The starting design is an antibody Fv that sits against a helical face of an acyl carrier protein from Actinomycetes and reaches onto the neighboring loop.

Target sequence: MIETTLQGQAQGTVDEAVVASVRAALAAVLKRDAATITGDTRLFDDLGLDSTSVLELLLELENEIGAEFDPDDLEQRHFETVTTLSEYVTEHVSR

Starting design: VH: EVQLVQSGAEVKKPGESLKISCKGSGYDSDDFIFGWVRQMPGKGLEWMGMIFTDSGKKRYSPSFQGQVTISADKSITTAYLQWSSLKASDTAMYYCARVIWEDFVLRLDPWGQGTLVTVSS VL: DIVMTQTPLSSPVTLGQPASISCRSSQSLLNGNGNNGLSWLQQRPGQPPRLLIYKASNRASGVPDRFSGSGAGTDFTLKISRVEAEDVGVYYCMQGFSLRVTFGGGTKVEIK

This is the structural model for those sequences.
């Protein structure tokens, strides 16, 4: 019930690895230098992400993470920044 | 405007290999996505998987993982479906379709004309 | 996987009369952006499938307005307001809510 400490620790560890995986996937899909992609980078405005790139990114993320996921409640707000996308992915990897 | 043209019908024996193709035309983007659908004789439609022609990234339906190989050649905007060893149960009509992912949902439009594969001794 | 259930299995109709086909999904097809990932396909005898309706209610290009789709969540309906001879065939619902695409079992529309 209040074992949020265990989830918080696991989420914190996965968050760093997830951020790295998201950056790597974005660099691969968009053919950008990963060094220019930070947590605050805006996926649509700064990187020019489009519908097809979003789907390809999700499939690339499965490869980077080593786990299959099927995003079922995905919204445009999840793709505002690298950080917001990483938070979404972290939540769906741990379910 | 977008058109998908599939390779011709095939008659094969069990154990033989096969590679069928689906060529797209009339597109204006290098992120064309092909899907493959099987229809066994007298049966409904079954999703097999999809592939991005540009990157070669693909995703199989679990029922078809390890049973077929999906591949693409982006230089000619062509996807392939390949068997290393055909079985009689592979007898079916195989369709390709363009995958459109919009507003976070997927649809298939247009469809190819289909490739009939017959596997019999 | 999301199971798609169509009714009826067969729909014999009199030429010029309406037809209605139901599709139910084992879970909601409504995504976080308010879009239903439900398509309707027509397969005329000897032909490939053809997209009729996407996102539950949008007609695809070139589809006559006698075809309409409705519903949301788990319950969807395809209506043909006046069946014509060219409408004979099998109609499938298809969910594209998930990347594991699944199809309904099909409904055969035929003229009686």
């Amino acid at each position: 019930m209040i074992e949020t400490t265990l989830q918080g620790q696991a989420q914190g560890t996965v968050d760093e690895a997830v951020v790295a995986s998201v950056r790597a996937a974005l660099a691969a899909v968009l053919k950008r230098d990963a060094a220019t992609i930070t947590g605050d980078t805006r996926l649509f405005d700064d990187l020019g992400l489009d519908s097809t790139s979003v789907l390809e990114l999700l499939l690339e993320l499965e490869n980077e993470i080593g786990a299959e996921f099927d995003p079922d409640d995905l919204e445009q707000r999840h793709f505002e920044t690298v950080t917001t996308l990483s938070e979404y992915v972290t939540e769906h990897v741990s379910r | 405007e977008v058109q998908l043209v599939q390779s011709g019908a095939e008659v094969k024996k069990p154990g033989e290999s096969l590679k069928i193709s689906c060529k797209g035309s009339g597109y204006d983007s290098d992120d064309f996505i092909f899907g493959w659908v099987r229809q066994m004789p007298g049966k409904g439609l079954e999703w097999m998987g999809m592939i991005f022609t540009d990157s070669g990234k693909k995703r199989y339906s679990p029922s078809f993982q390890g049973q077929v190989t999906i591949s693409a050649d982006k230089s000619i905007t062509t996807a392939y479906l390949q068997w290393s060893s055909l079985k009689a149960s592979d007898t079916a009509m195989y369709y390709c379709a363009r995958v459109i992912w919009e507003d976070f949902v997927l649809r298939l439009d247009p469809w190819g004309q289909g490739t009939l594969v017959t596997v019999s001794s | 996987d999301i199971v798609m259930t169509q009714t009826p299995l067969s729909s014999p109709v009199t030429l010029g009369q309406p037809a209605s086909i139901s599709c139910r999904s084992s879970q909601s097809l409504l995504n976080g952006n308010g879009n239903n990932g439900l398509s309707w396909l027509q397969q005329r005898p000897g032909q490939p499938p053809r997209l009729l309706i996407y996102k539950a209610s949008n007609r695809a290009s070139g589809v006559p307005d006698r075809f309409s789709g409705s519903g949301a969540g788990t319950d969807f309906t395809l209506k043909i307001s006046r069946v014509e001879a060219e409408d004979v065939g099998v109609y499938y619902c298809m969910q594209g809510f998930s990347l594991r695409v699944t199809f309904g079992g099909g409904t055969k529309v035929e003229i009686k």

Numbering is sequential along each chain. Binder residues carry VH or VL, and unprefixed residues are the target's. CDR-H2 lies along the helix running through Thr52, Leu55, Glu56, Leu59 and Glu60. CDR-H3 covers a hydrophobic patch around Val54, Leu74 and Phe79, while VL meets the acidic loop near Asp72. All structures and outcomes here are computed rather than measured, and real binding may differ. Each trial makes its swaps on the best design so far, the incumbent.

Trial 1 combines VH F52M and VH F104L. VH Phe52 rests on Thr52, Leu55, Glu56 and Leu59, and VH Phe104 on Leu74, Glu75, Gln76 and Phe79. Against the incumbent, the variant loses on predicted affinity. The methionine no longer reaches Thr52, and the leucine gives up Gln76 and Phe79. Both rings probably cover the surface better than their replacements, though the cost cannot be divided between them.

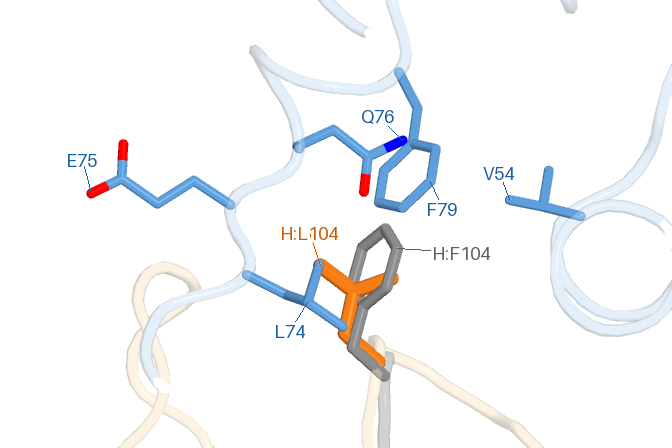
VH F104L beside Leu74, Glu75, Gln76 and Phe79, with the old side chain gray, the new one orange and target residues blue. Only one of the repeated predictions is pictured each time, with dashes for its possible hydrogen bonds; the text counts only contacts that most of the models share.

Trial 2 pairs VH W101Y with VL N33E. VH Trp101 lies against Val54, Leu55 and Leu74, and VL Asn33 hydrogen-bonds to the Gln76 backbone. With these swaps, computed affinity holds, and the incumbent stays. The tyrosine keeps Val54 and Leu55 but loses Leu74, while the glutamate preserves the backbone bond. VH Phe104 picks up Val54 and VH Met50 picks up Leu59, which may make up for the smaller ring.

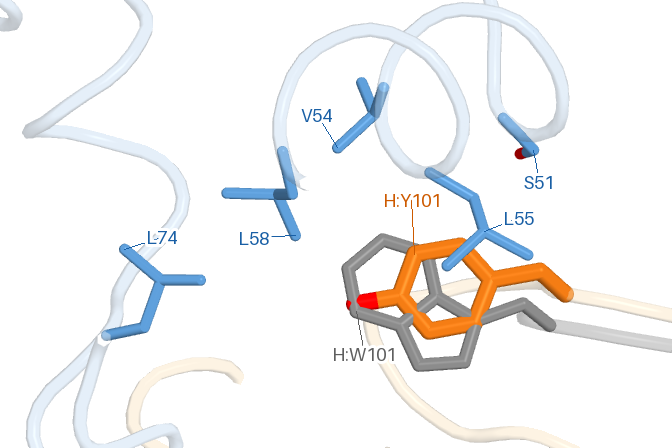
VH W101Y beside Val54, Leu55 and Leu74.

Trial 3 makes VH M50Y and VH S55H in CDR-H2. VH Met50 only grazes Leu55 and Leu59, and VH Ser55 hydrogen-bonds to Glu56. Applied to the incumbent, the pair is predicted to strongly disfavor binding. The variant cannot be placed reliably on the target, so there are no new contacts to explain the loss. Crowding by the larger side chains is only a guess.

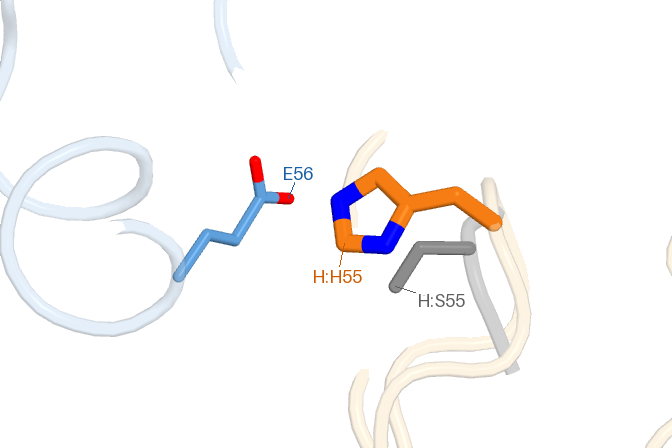
VH S55H beside Glu56.

Trial 4 builds VH F52W and VL N31D into the incumbent. VH Phe52 spans the helix from Thr52 to Leu59, whereas VL Asn31 has no lasting contact. Toward the target, the variant is expected to be much the weaker binder. Its placement is again uncertain. Tryptophan may be too bulky for the phenylalanine's site, or the aspartate may be repelled by the acidic target.

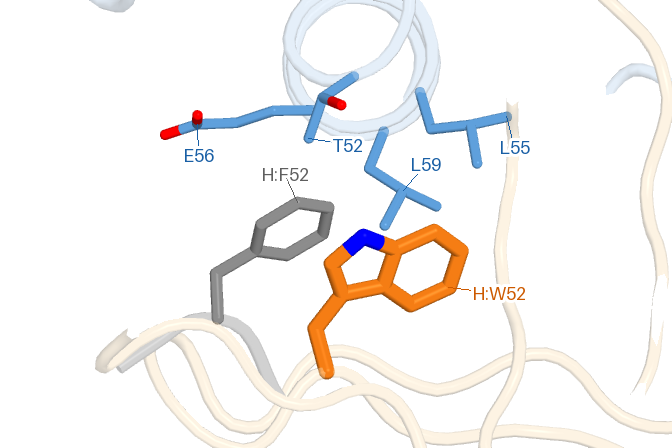
VH F52W beside Thr52, Leu55, Glu56 and Leu59.

Trial 5 brings together VH F52M, VH W101L and VL R100H. The two aromatics share Leu55, and VL Arg100 just brushes Glu68. Against the incumbent, this variant loses on modelled affinity. VH Met52 lets go of Thr52 and Leu55, VH Leu101 misses Leu74, and VL His100 only skims Asp70. Neighbors add some packing, including VH Ile33 on Leu55, but apparently too little to replace the rings.

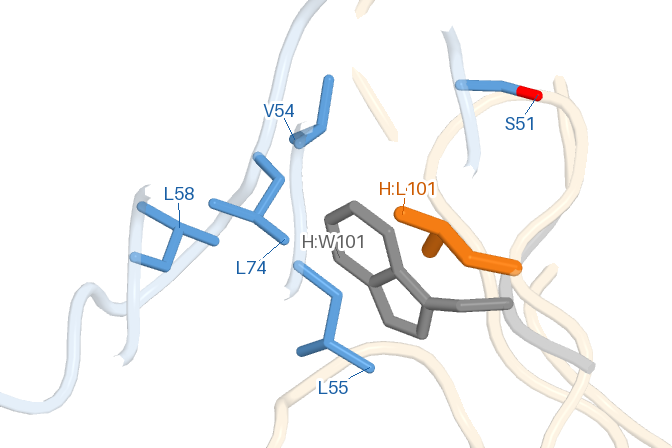
VH W101L beside Val54, Leu55 and Leu74.

Trial 6 combines VH K57W with VL R100H. VH Lys57 forms a salt bridge with Glu60, and VL Arg100 is at the edge of contact with Glu68. As a result of the swaps, predicted affinity decreases. No dependable binding geometry emerges, which leaves the cause open. VL R100H is shared with the previous trial, but neither variant isolates it.

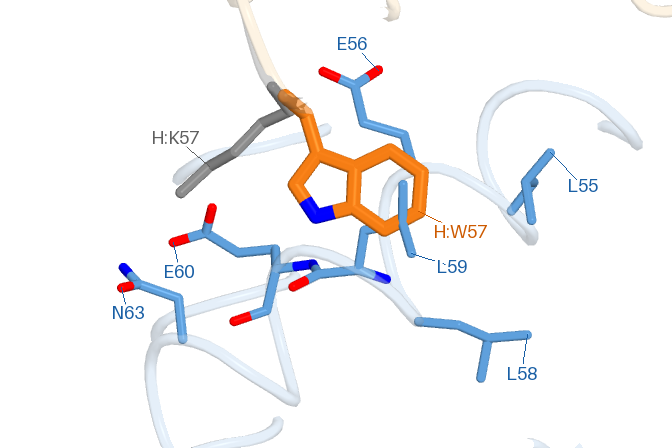
VH K57W near Glu56, Leu59, Glu60 and Asn63, with the variant laid onto the earlier design's pose.

Trial 7 makes VH R59F and VL N33H. VH Arg59 touches Leu59, forms salt bridges with Glu62 and Glu68, and bonds to the Phe69 backbone. VL Asn33 bonds to the Gln76 backbone. Applied to the incumbent, the pair is computed to be binding-neutral and is not kept. The phenylalanine lies along Glu56, Leu59, Glu60 and Asn63, while the histidine keeps the backbone bond and adds Glu75. The new packing may roughly offset the lost salt bridges and some packing lost at Leu55 and Leu74.

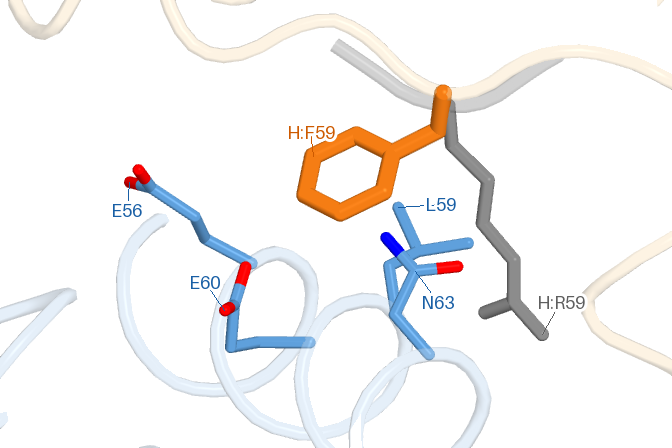
VH R59F near Glu56, Leu59, Glu60 and Asn63, with the old binder laid onto the new pose.

Trial 8 builds VH K57S and VL G32R into the incumbent. VH Lys57 pairs with Glu60, and VL Gly32 scarcely reaches Glu75. The variant is predicted to bind neither more strongly nor more weakly, and is set aside. The serine hydrogen-bonds to Glu60, while the arginine leans on Asp73 and forms a salt bridge with Glu75. The charge pair gained may balance the one lost, or neither may be worth much.

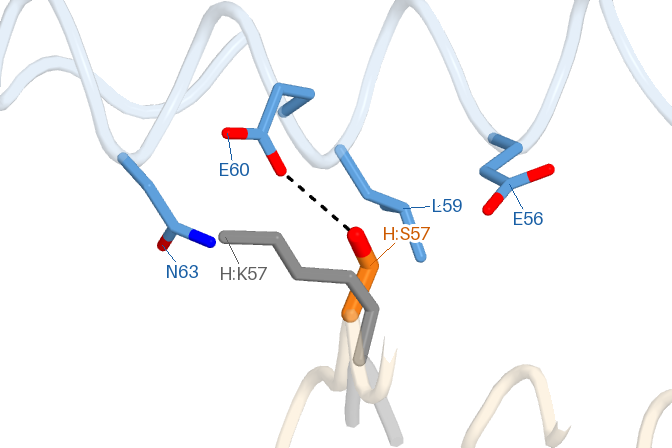
VH K57S beside Glu56, Leu59, Glu60 and Asn63.

Trial 9 pairs VH M50I with VH W101L. VH Met50 lightly touches Leu55 and Leu59, and VH Trp101 covers Val54, Leu55 and Leu74. Against the incumbent, the variant loses on computed affinity. The isoleucine makes no consistent contact, and the leucine exchanges Leu74 for Ser51. VH Leu106 takes over from VL Leu99 on Leu55. Together with trials 2 and 5, this suggests that the patch prefers an aromatic ring at VH 101.

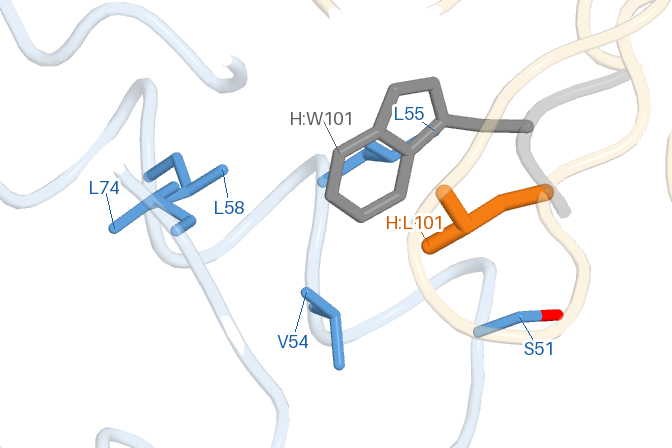
VH W101L among Ser51, Val54, Leu55 and Leu74.

Trial 10 makes VL N31K and VL R100Y. VL Asn31 has no regular partner, and VL Arg100 grazes Glu68. With these swaps, expected affinity holds, so the incumbent remains. The lysine bonds to the Leu74 backbone and lies against Glu75, which also gains a bond from the VL Gly32 backbone. The tyrosine finds no lasting contact. The new polar bonds may only repay the cost of displacing water.

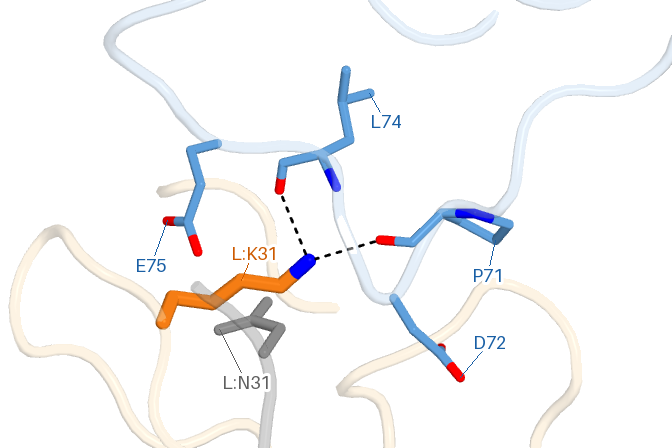
VL N31K beside Pro71, Asp72, Leu74 and Glu75.

Trial 11 combines VH S55Y and VH K57H, replacing the serine that bonds to Glu56 and the lysine that pairs with Glu60. Applied to the incumbent, the swaps are binding-neutral in the prediction and are not carried forward. The tyrosine rests on Lys31, and the histidine touches and hydrogen-bonds to Glu60. The salt bridge again looks replaceable. VH 55 also seems able to take a ring, so size at that position alone is unlikely to explain trial 3.

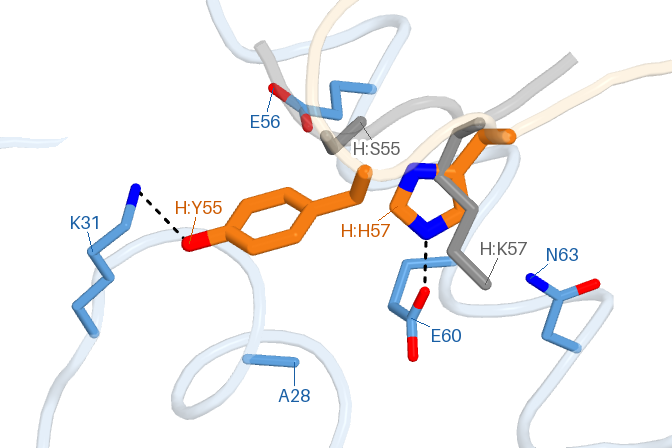
VH S55Y and VH K57H beside Lys31, Glu56 and Glu60.

Trial 12 builds VH K57L and VL F97Y into the incumbent. VH Lys57 has its salt bridge to Glu60, and VL Phe97 sits against Asp72. Toward the target, the variant is predicted to be the stronger binder, and it becomes the incumbent. The leucine lies across Glu56, Leu59 and Glu60, while the tyrosine rests on Pro71 and hydrogen-bonds to Asp72. VL Gly32 gains a backbone bond with Pro71 and VL Leu99 reaches Leu59, although VH Trp101 loses Leu74. Leucine plausibly suits Leu59 and the nonpolar stems of the glutamates, and the hydroxyl gives the loop a polar partner. Either swap could carry the gain.

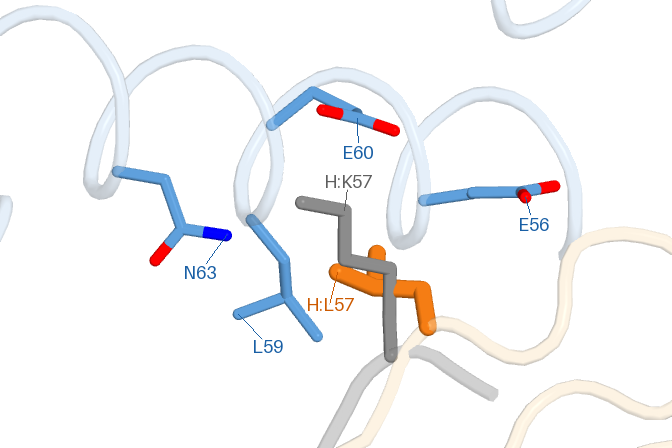
VH K57L beside Glu56, Leu59, Glu60 and Asn63.

Trial 13 pairs VH D31N with VL L99H. VH Asp31 touches Thr52 and sits close to the similarly charged Glu56, while VL Leu99 contacts Leu55 and Leu59. Against the incumbent, the variant wins on modelled affinity, and both swaps are kept. The asparagine stays on Thr52 and hydrogen-bonds to Glu56, and the histidine retains only Leu59. Turning a repulsion into a hydrogen bond with little change of shape is the likeliest explanation, though the histidine's share is unknown.

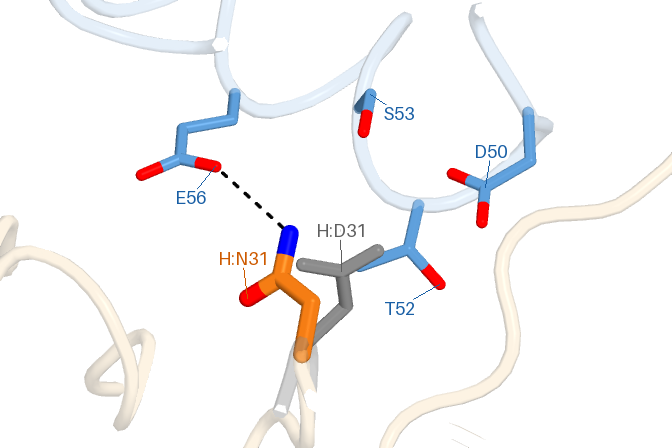
VH D31N beside Asp50, Thr52, Ser53 and Glu56.

Trial 14 makes VH F104D and VL Y97R. VH Phe104 now covers Val54, Leu74, Glu75, Gln76 and Phe79, and VL Tyr97 touches Pro71 and bonds to the Asp72 backbone. As a result of the swaps, predicted affinity decreases sharply. The aspartate makes no stable contact. The arginine engages Pro71 and forms a salt bridge with Asp72, but VL Gly32 loses its bond to Pro71. Taking a ring off the hydrophobic patch and putting a negative charge near Glu75 probably costs far more than the salt bridge returns.

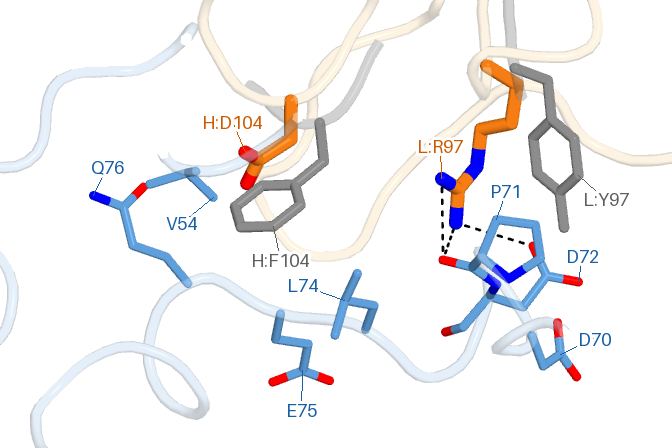
VH F104D and VL Y97R near Val54, Pro71, Asp72, Leu74 and Glu75.

Trial 15 combines VH D54N, VL L30V and VL N31L. VH Asp54 bonds through its backbone to Lys31, VL Leu30 brushes Asp72, and VL Asn31 now rests on Pro71. Applied to the incumbent, the set is predicted to favor binding, and all three swaps carry forward. VH Asn54 keeps the Lys31 bond and adds hydrogen bonds to Glu56 and the Val29 backbone, while the VH Ser55 backbone also bonds to Glu56. The swapped VL residues keep their predecessors' contacts. This points to another benefit from replacing an acid with an amide near Glu56, though leucine may also suit Pro71 better.

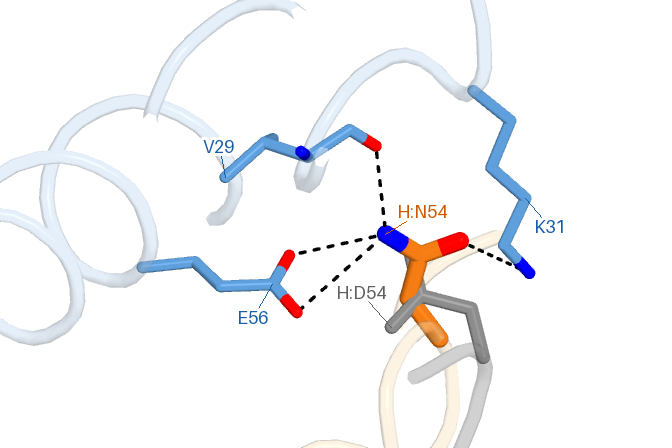
VH D54N beside Val29, Lys31 and Glu56.

Trial 16 builds VH N31L and VH W101M into the incumbent. VH Asn31 touches Thr52 and bonds to Glu56, and VH Trp101 spreads over Ser51, Val54, Leu55 and Leu58. Toward the target, the variant is computed to be by far the weaker binder. The leucine only skims Asp50 and Thr52, the methionine keeps just Leu55, and VH Asn54 loses its bonds to Val29 and Glu56. The loss likely reflects both thinner packing and a disrupted network around Glu56.

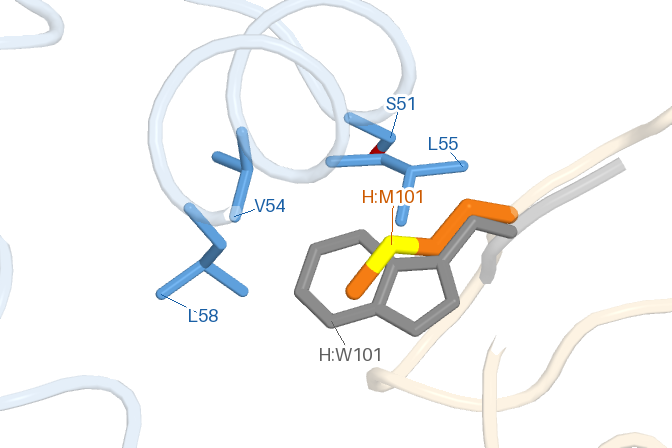
VH W101M beside Ser51, Val54, Leu55 and Leu58.

The best design overall comes from trial 15 and is predicted to bind far better than the start. It carries VH D31N, D54N and K57L, together with VL L30V, N31L, F97Y and L99H.

Final design: VH: EVQLVQSGAEVKKPGESLKISCKGSGYDSDNFIFGWVRQMPGKGLEWMGMIFTNSGLKRYSPSFQGQVTISADKSITTAYLQWSSLKASDTAMYYCARVIWEDFVLRLDPWGQGTLVTVSS VL: DIVMTQTPLSSPVTLGQPASISCRSSQSLVLGNGNNGLSWLQQRPGQPPRLLIYKASNRASGVPDRFSGSGAGTDFTLKISRVEAEDVGVYYCMQGYSHRVTFGGGTKVEIK

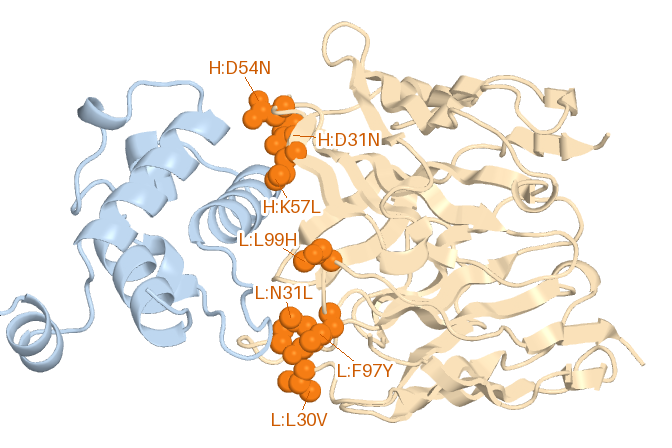
The whole final complex, with the target pale blue, the binder pale orange and side chains that differ from the start as orange spheres.

For this target, the predictions favor an aromatic core: VH Phe52 along the helix at Leu55 and Leu59, VH Trp101 over Val54 and Leu55, and VH Phe104 against Leu74 and Phe79. Every variant that puts a nonaromatic residue at one of these sites fares worse, always alongside other swaps. Tyrosine appears tolerable at VH 101, whereas tryptophan at VH 52 looks risky.

Around that core, the predictions favor neutral hydrogen-bond donors facing Glu56, with asparagine at VH 31 and VH 54, and leucine at VH 57 beside Leu59. On the loop, they favor tyrosine at VL 97 against Asp70, Pro71 and Asp72, supported by the VL Gly32 backbone. Although the target is acidic, variants that swap in a lysine or arginine bring no predicted gain. The main things to avoid are acidic side chains near Glu56 or on the hydrophobic patch, and giving up the broad coverage of the core rings.